# Stepwise mutation of a nanobody against a Halomonadaceae amidohydrolase-related protein

The target is an amidohydrolase-related domain-containing protein from Halomonadaceae, possibly a single domain of it.

Target sequence: MSKIVDAHAHVFTHQCQFANNPRHCPSYEAPLTTYLDLLDRWGIAHGVLVQPSFLGTHNDYLMECLRRHPKRLRGVAVLDPRVDDDELDEMETLGIQGSRLNWIGRTVDALQASQWRDLFCRLESRRWHVEIQAEGNTLLSILDLLAQWELDLVIDHFGRPKDNAWRDPVIDRLCEGKESQRYWVKCSAPYRSQGDGLSDVSKRLLESLGPHRLMWGSDWPWTEHEHLYSYEKALHDIGQWIPESELEQVTSETARRFYGFDG

Starting nanobody (VHH): QVQLQESGGGLVQPGGSLRLSCAASGRDFTIAIASWFRQAPGKEREFVAVAIGPGVFAFYADSVQGRFTVSRDDAKNTVYLQMNSLKPEDTAVYYCAIVVPNSRGEFSDYWGQGTQVTVSA

Computed backbone of the complex, before any changes:
């Protein structure tokens, strides 16, 4: 296997406990064994499993996957803000050191509640990162809120820009904000934003944040977009967005360092 | 529509070299991804190398890193695997695979028939 890391993928089965009232529930399974076969097919050494939104805070399958492959996989959970420290300790032992906020179409006001602020303090103390799926003004507001803590912040899917690289307020904030040294960006999932123009977004991010703050992810299995994407397309796209001289850093070393993979 | 033919396999002594060729034929296509896989007797097919785009971004299985080099000649629609410092554990059938985009951005996989490489101790 190579040194490549897929920094963003999802796994689930029909046996998983699903969130109450998910907006989307896939009709198919994406089990760990299928994902590992994809990694093996392309010689990819490591994967980072991110809890899918439709499984909510039921991280049981994610944790089981990490328990079975502790050297190959790392994880990002979705947390209830009242999660106890014993559960966080167990997650950390399994290779989870981050929590994802799924804030598409939601207001930031919910994150102002005392239990969320307490969670952010606990994540800060543990040196866990926060991964953010949000866009537009919501993403900007979350970045403003999280500036109160010393947290590493992972921005999903280029920050889901809605405008070109030179006019998008999110890209401006990531590149020119006073907290920009705390940002990592996942170069992934072009179908979740304005896909044509991501080469310019990538160029701008490389110039301001540097390749050591960018990491590649497949976003497998491309929920709601399975007919538009493939693992092959994900591999091709990172080569289109990132210059050859930077590709080893973005496809391997950034994520290896960030998620603590050996070798 | 696109057909692949591997060649260049054969019998070689440990420490020797071989160059595999994968000639692609067909009408009006471009190679987006070129890759090599291998399958030893009684084992599953495994990844060897991949080259992405015309810019020669390539990565390799750890077992062949530093010994094998993938390359391509777009004028001839041919993909190569230069294999140096061959070891008995490199004995396998080697398969070329290419990924070709269509005008709608959809990617199609094409696989060759394989060529035997034997490294005798």

The site is mostly helical. The binder's framework meets target Arg41, Trp42 and Gly43, while CDR1 lies against Trp42, Glu232 and His236. CDR2 reaches Ile4, Trp42 and Leu247, and CDR3 covers Glu232, Lys233 and His236. Numbering is sequential along each chain and follows no antibody scheme.

All structures and binding effects described here come from prediction rather than measurement. Each step mutates the incumbent, the best design up to that point, and is compared with it.

## Step 1: Phe107 to Ser

Mutating Phe107 to Ser in CDR3 makes predicted affinity far lower, and the starting design stays. The phenyl ring rests against target Glu232, Lys233 and His236, whereas the serine variant cannot be placed reliably on the target. Serine is probably too small and polar to cover this helix surface.

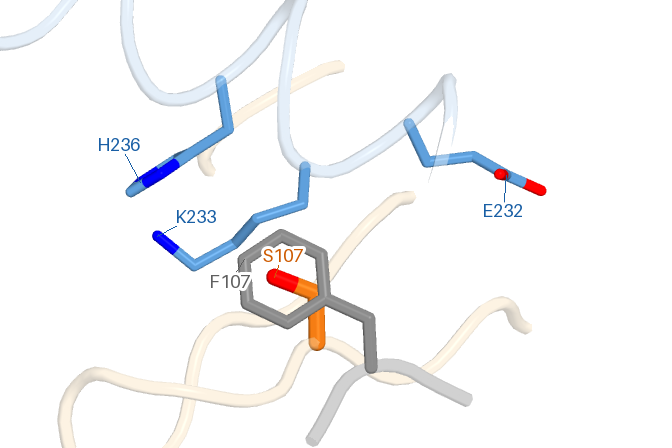
Phe107 to Ser, with the old side chain in gray, the new one in orange, and target Glu232, Lys233 and His236 in blue. Only one of the repeated predictions is pictured each time, with dashes for its possible hydrogen bonds; the text goes by what most predictions agree on, which may be fewer bonds.

## Step 2: Gly53 to Val

With Gly53 to Val in CDR2, predicted affinity is higher, and the variant becomes the incumbent. Glycine has no persistent contact, while valine grazes target Gly239 and Gln240. Such light contact explains little, though valine may also help by restricting a flexible loop.

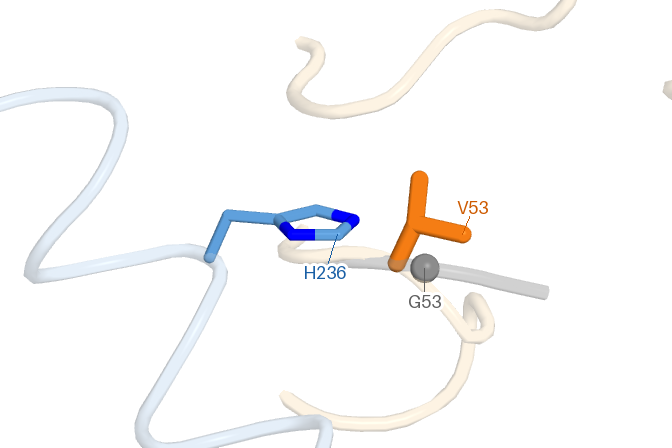
Gly53 to Val, shown with target His236.

## Step 3: Ile33 to Leu

Ile33 to Leu in CDR1 gives higher predicted affinity and is carried forward. Leucine keeps the contacts with target Trp42 and Glu232 and adds Leu235 and His236. Branching farther from the backbone seems to fit this patch better. Elsewhere, binder Val53 gains a backbone hydrogen bond to target His236 and binder Phe59 reaches target Thr251, while binder Ile52 leaves Leu235.

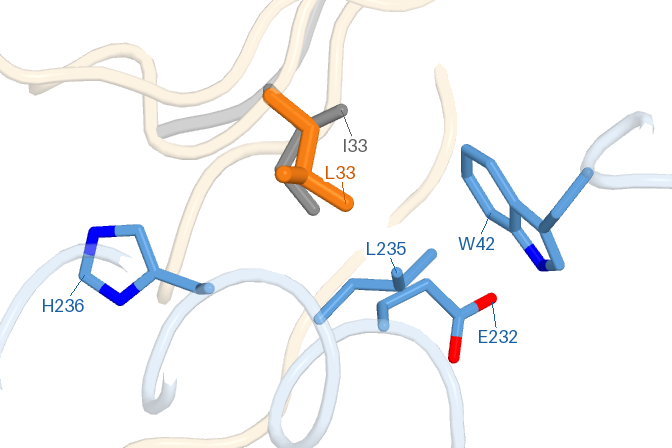
Ile33 to Leu among target Trp42, Glu232, Leu235 and His236.

## Step 4: Val56 to Ser

Changing Val56 to Ser in CDR2 yields a new incumbent with higher predicted affinity. Valine only brushes target Glu244, but serine forms hydrogen bonds to it, including one involving the backbone. A small hydroxyl plausibly suits this acidic neighbor better than a hydrocarbon does. Binder Phe59 also shifts from target Thr251 to Leu235.

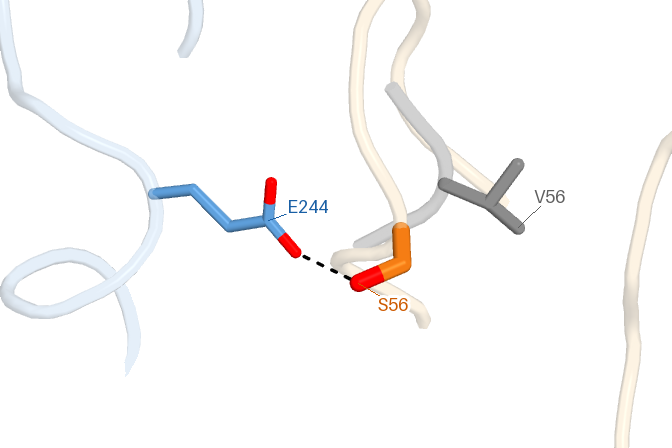
Val56 to Ser beside target Glu244.

## Step 5: Leu33 to Lys

For Leu33 to Lys, predicted affinity is far lower, so leucine stays. Leucine nestles among target Trp42, Glu232, Leu235 and His236, while no dependable binding arrangement emerges for the lysine variant. The likely cost is burying a charge in a largely nonpolar patch, even with Glu232 nearby.

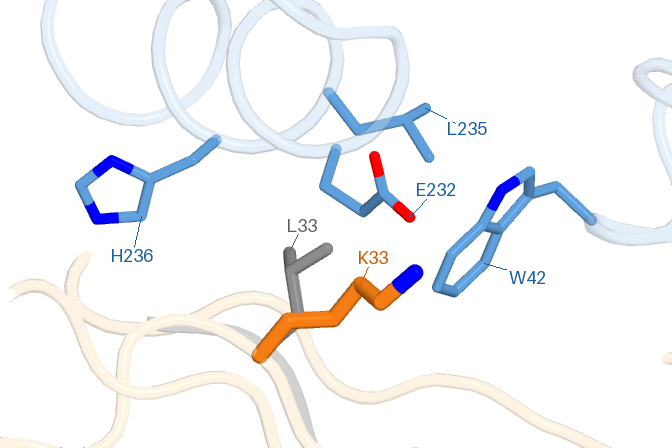
Leu33 to Lys, with the variant overlaid on the earlier design's pose beside target Trp42, Glu232, Leu235 and His236.

## Step 6: Ala32 to His and Val50 to Trp

Together, Ala32 to His in CDR1 and Val50 to Trp in CDR2 give far lower predicted affinity, and neither is kept. Histidine retains alanine's contact with target His236 and adds a hydrogen bond. Tryptophan extends valine's contact with target Trp42 to Ile4 and Leu235.

Binder Ile52 and Phe57 gain contacts, but binder Leu33 and Val53 lose their interactions with His236, and Phe59 loses Leu235. The larger side chains may displace well-fitted neighbors, although neither mutation can be blamed individually.

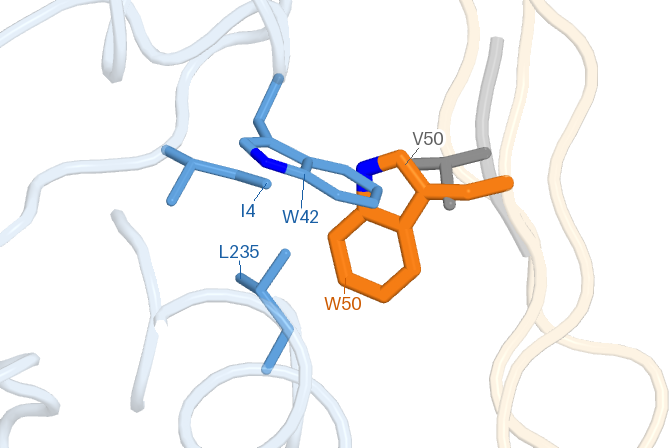
Val50 to Trp with target Ile4, Trp42 and Leu235.

## Step 7: Gly55 to Ser and Phe59 to Leu

Pairing Gly55 to Ser with Phe59 to Leu in CDR2 leaves predicted affinity much lower, and the incumbent stands. Serine sits more closely against target Glu244 than glycine does, while leucine keeps target Ile4 but loses Leu235. The cause could be the missing ring, a loop shape that needs glycine, or both.

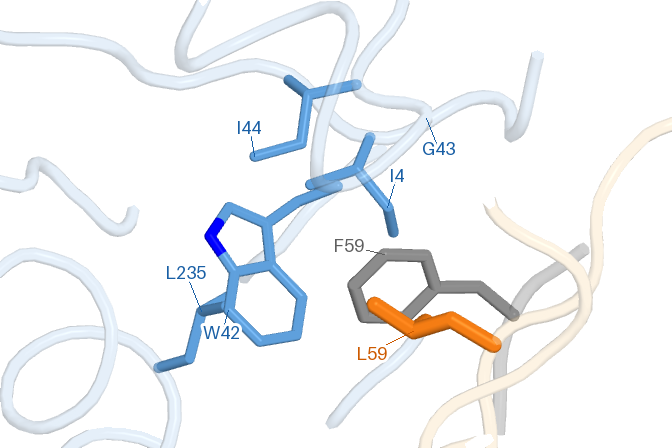
Phe59 to Leu near target Ile4, Trp42, Gly43, Ile44 and Leu235.

## Step 8: Gly105 to Leu

Gly105 to Leu in CDR3 lowers predicted affinity sharply and is dropped. A glancing contact with target Lys233 gives way to equally faint ones with His227 and Leu228. These contacts do not explain so large a loss, but the loop may depend on glycine's small size or backbone freedom.

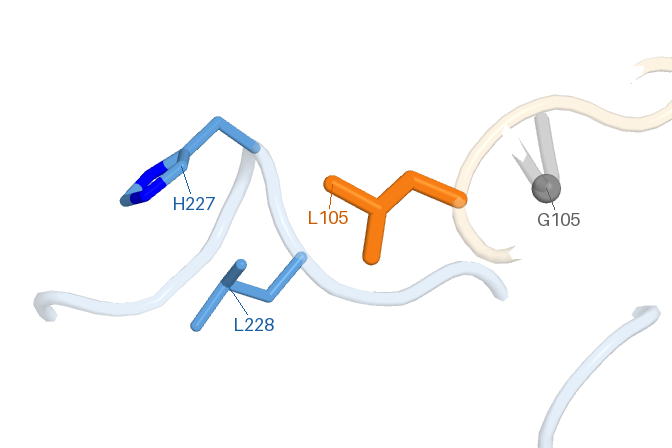
Gly105 to Leu near target His227 and Leu228, with the old binder overlaid on the new pose.

## Step 9: Phe57 to Leu

When CDR2 carries Phe57 to Leu, predicted affinity is far lower, and phenylalanine is retained. The ring lies on target Leu247 and Glu248. Leucine keeps Leu247 and gains packing and a backbone hydrogen bond at Glu244, but loses Glu248. Binder Val53 meanwhile trades backbone hydrogen bonds to target His236 and Gln240 for contacts with Gly239 and Leu247. A broad, flat ring may cover this helix better than a branched chain.

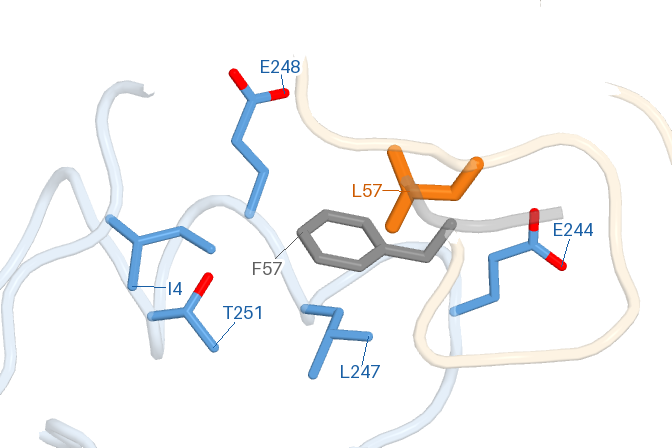
Phe57 to Leu with target Ile4, Glu244, Leu247, Glu248 and Thr251.

## Step 10: Pro101 to Lys and Asp109 to Glu

The CDR3 mutations Pro101 to Lys and Asp109 to Glu bring higher predicted affinity, and both enter the incumbent. Lysine skims target His236, where proline has no lasting contact. Glutamate, like aspartate, forms a salt bridge with target Arg41 while lying near the like charge of Glu232.

Binder Val53 now rests on target Gly239, Glu244 and Leu247, giving up its backbone hydrogen bonds to His236 and Gln240. A similar trade occurs in step 9, so it is not enough to explain either outcome. A longer acid or a freer loop may help, but their contributions cannot be separated.

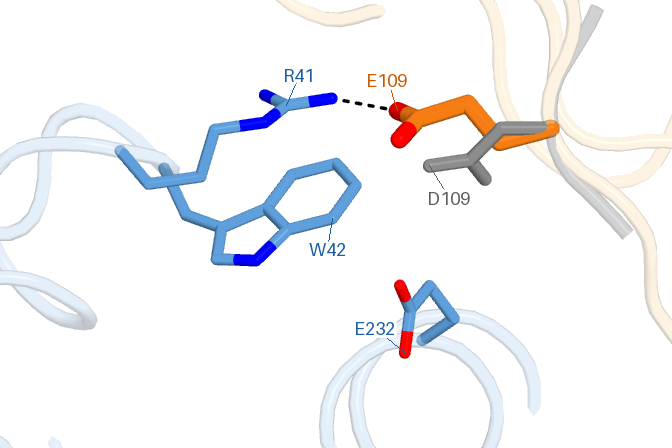
Asp109 to Glu with target Arg41, Trp42 and Glu232.

## Step 11: Val53 to Lys and Gly55 to Lys

Combining Val53 to Lys and Gly55 to Lys makes predicted affinity far lower, and both are discarded. Lys53 keeps valine's contacts and adds a hydrogen bond to the backbone of target Gly239. Lys55 loses glycine's slight touch on target Glu244, and binder Phe59 loses target Leu235. Confining a charge at position 53 may be costly, as may replacing Gly55, a feature shared with step 7.

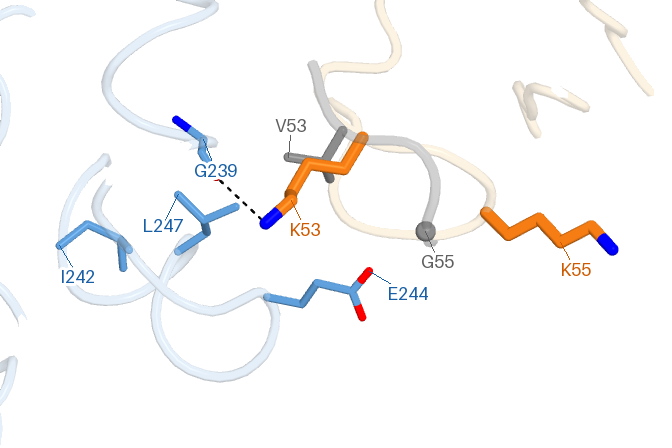
Val53 to Lys and Gly55 to Lys near target Gly239, Ile242, Glu244 and Leu247.

## Step 12: Phe107 to Leu

Phe107 to Leu leaves predicted affinity about unchanged, so the incumbent stays. Leucine holds target Glu232 and Lys233 but not His236, and binder Phe47 gains contact with target Arg41. Set beside the serine of step 1, this suggests that the position needs nonpolar bulk more than aromaticity.

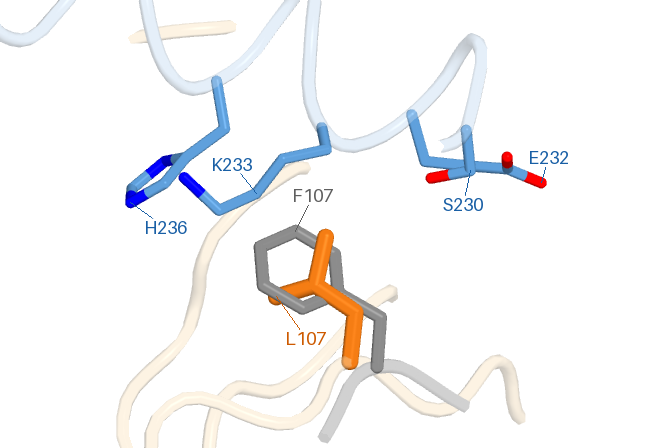
Phe107 to Leu with target Ser230, Glu232, Lys233 and His236.

## Step 13: Phe59 to Tyr

With Phe59 to Tyr, predicted affinity is similar, and the mutation is not adopted. Tyrosine keeps target Ile4 and hydrogen-bonds to Thr251, but loses Ile44 and Leu235. Binder Ile52 gains target Leu247, while binder Val53 and Ser56 lose their interactions with target Glu244. The gains and losses appear to cancel.

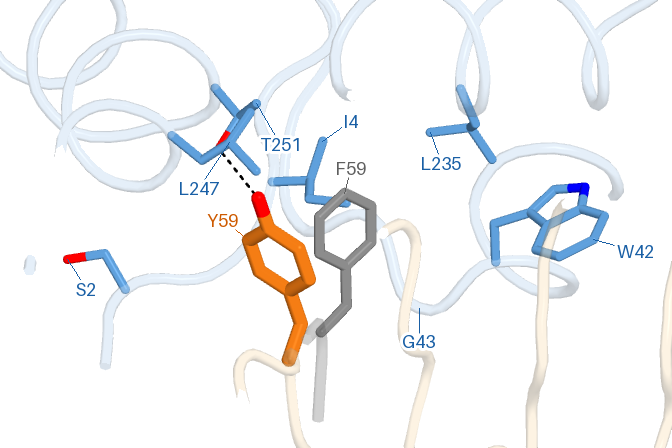
Phe59 to Tyr among target residues including Ile4, Leu235, Leu247 and Thr251.

## Step 14: Phe57 to Tyr

Mutating Phe57 to Tyr has little effect on predicted affinity, and phenylalanine remains. Tyrosine preserves the contacts with target Glu244, Leu247 and Glu248 and adds a hydrogen bond to Thr251. Binder Phe47 also reaches target Arg41. The new bond may only repay the cost of taking the hydroxyl out of water.

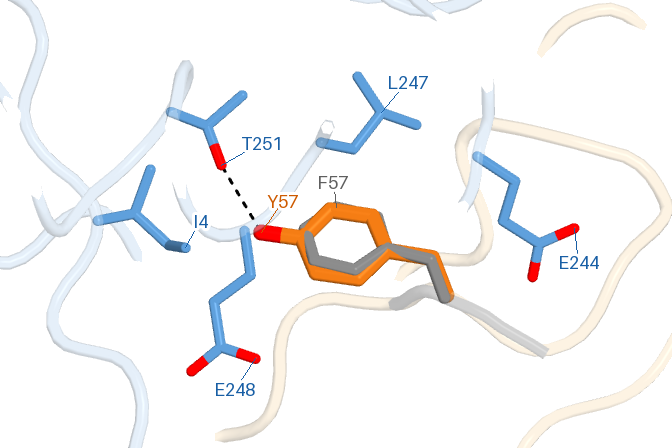
Phe57 to Tyr with target Ile4, Glu244, Leu247, Glu248 and Thr251.

## Step 15: Phe57 to Tyr and Lys101 to Phe

Phe57 to Tyr together with Lys101 to Phe gives roughly level predicted affinity, and neither is carried forward. Tyrosine again bonds to target Thr251, and Phe101 lies against target His236, which lysine only grazes. The added contact brings no evident benefit, suggesting that a positive charge at position 101 is not essential.

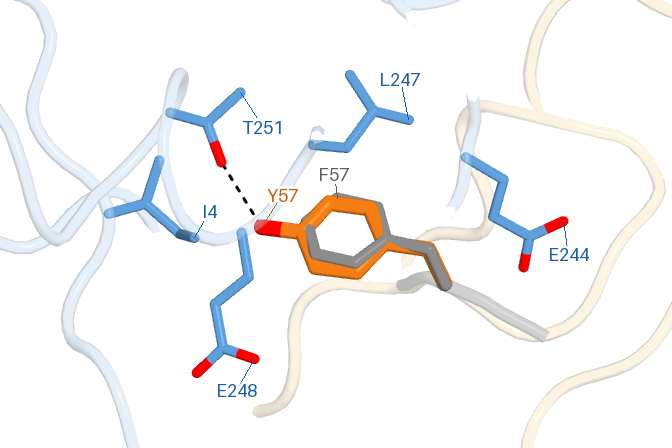
Phe57 to Tyr in the double mutant, beside target Ile4, Glu244, Leu247, Glu248 and Thr251.

## Step 16: Ser56 to Tyr

After Ser56 to Tyr, predicted affinity is lower, and serine is kept. The hydrogen bonds to target Glu244 give way to a marginal contact. Binder Val53 loses target Gly239, Glu244 and Leu247, although binder Asp62 gains a backbone hydrogen bond with target Met1. Tyrosine is probably too long to put its hydroxyl where serine does.

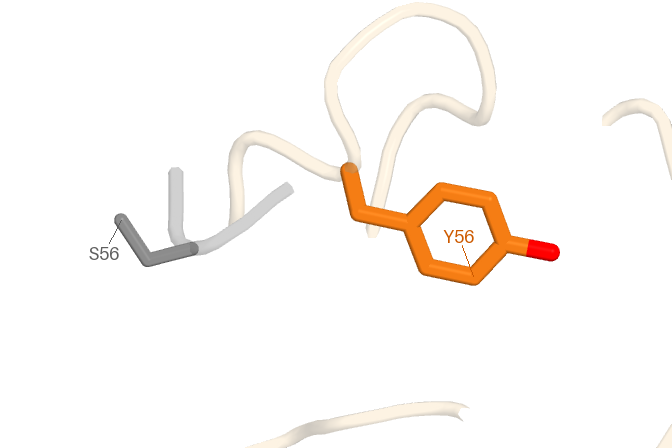
Ser56 to Tyr, with the old binder overlaid on the new pose and no target residue near enough to draw.

## The resulting design

The best design is the incumbent from step 10, carrying Ile33 to Leu, Gly53 to Val, Val56 to Ser, Pro101 to Lys and Asp109 to Glu. Its predicted affinity is far higher than the starting nanobody's, and its interface is modelled with confidence.

Final sequence: QVQLQESGGGLVQPGGSLRLSCAASGRDFTIALASWFRQAPGKEREFVAVAIVPGSFAFYADSVQGRFTVSRDDAKNTVYLQMNSLKPEDTAVYYCAIVVKNSRGEFSEYWGQGTQVTVSA

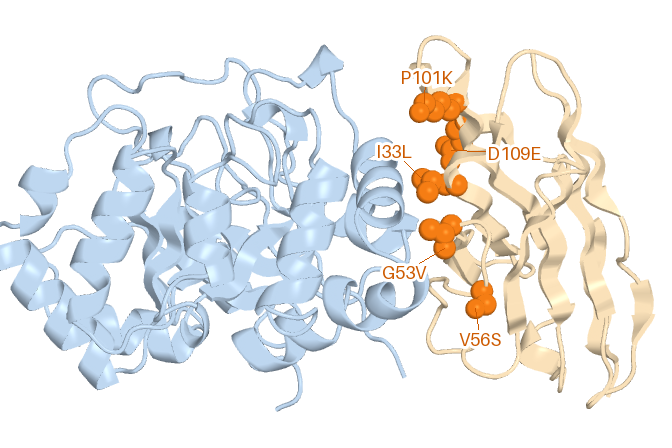
The whole final complex, with the target in pale blue, the binder in pale orange and side chains that differ from the start as orange spheres.

## What the predictions favor

The predictions favor nonpolar coverage of target Ile4, Trp42 and Leu235, supplied by binder Leu33, Phe47, Val50 and Phe59. Along the target surface from Gly239 to Glu248, they favor valine at binder position 53, a small hydrogen-bonding residue at 56 and an aromatic ring at 57. Tyrosine is tolerated at 57 or 59 without gain. Position 107 calls for a sizeable hydrophobe, either phenylalanine or leucine. Binder Lys101 and Glu109 are favored as a pair, with the acid facing target Arg41.

The predictions argue against lysine at binder position 33, tyrosine at 56, leucine at 57 or 105, and serine at 107. Enlarging 32 and 50 together is also disfavored, as is replacing Gly55 alongside Leu59 or Lys53, though the individual effects are unresolved. Added hydrogen bonds do not reliably raise predicted affinity, particularly when existing packing is lost.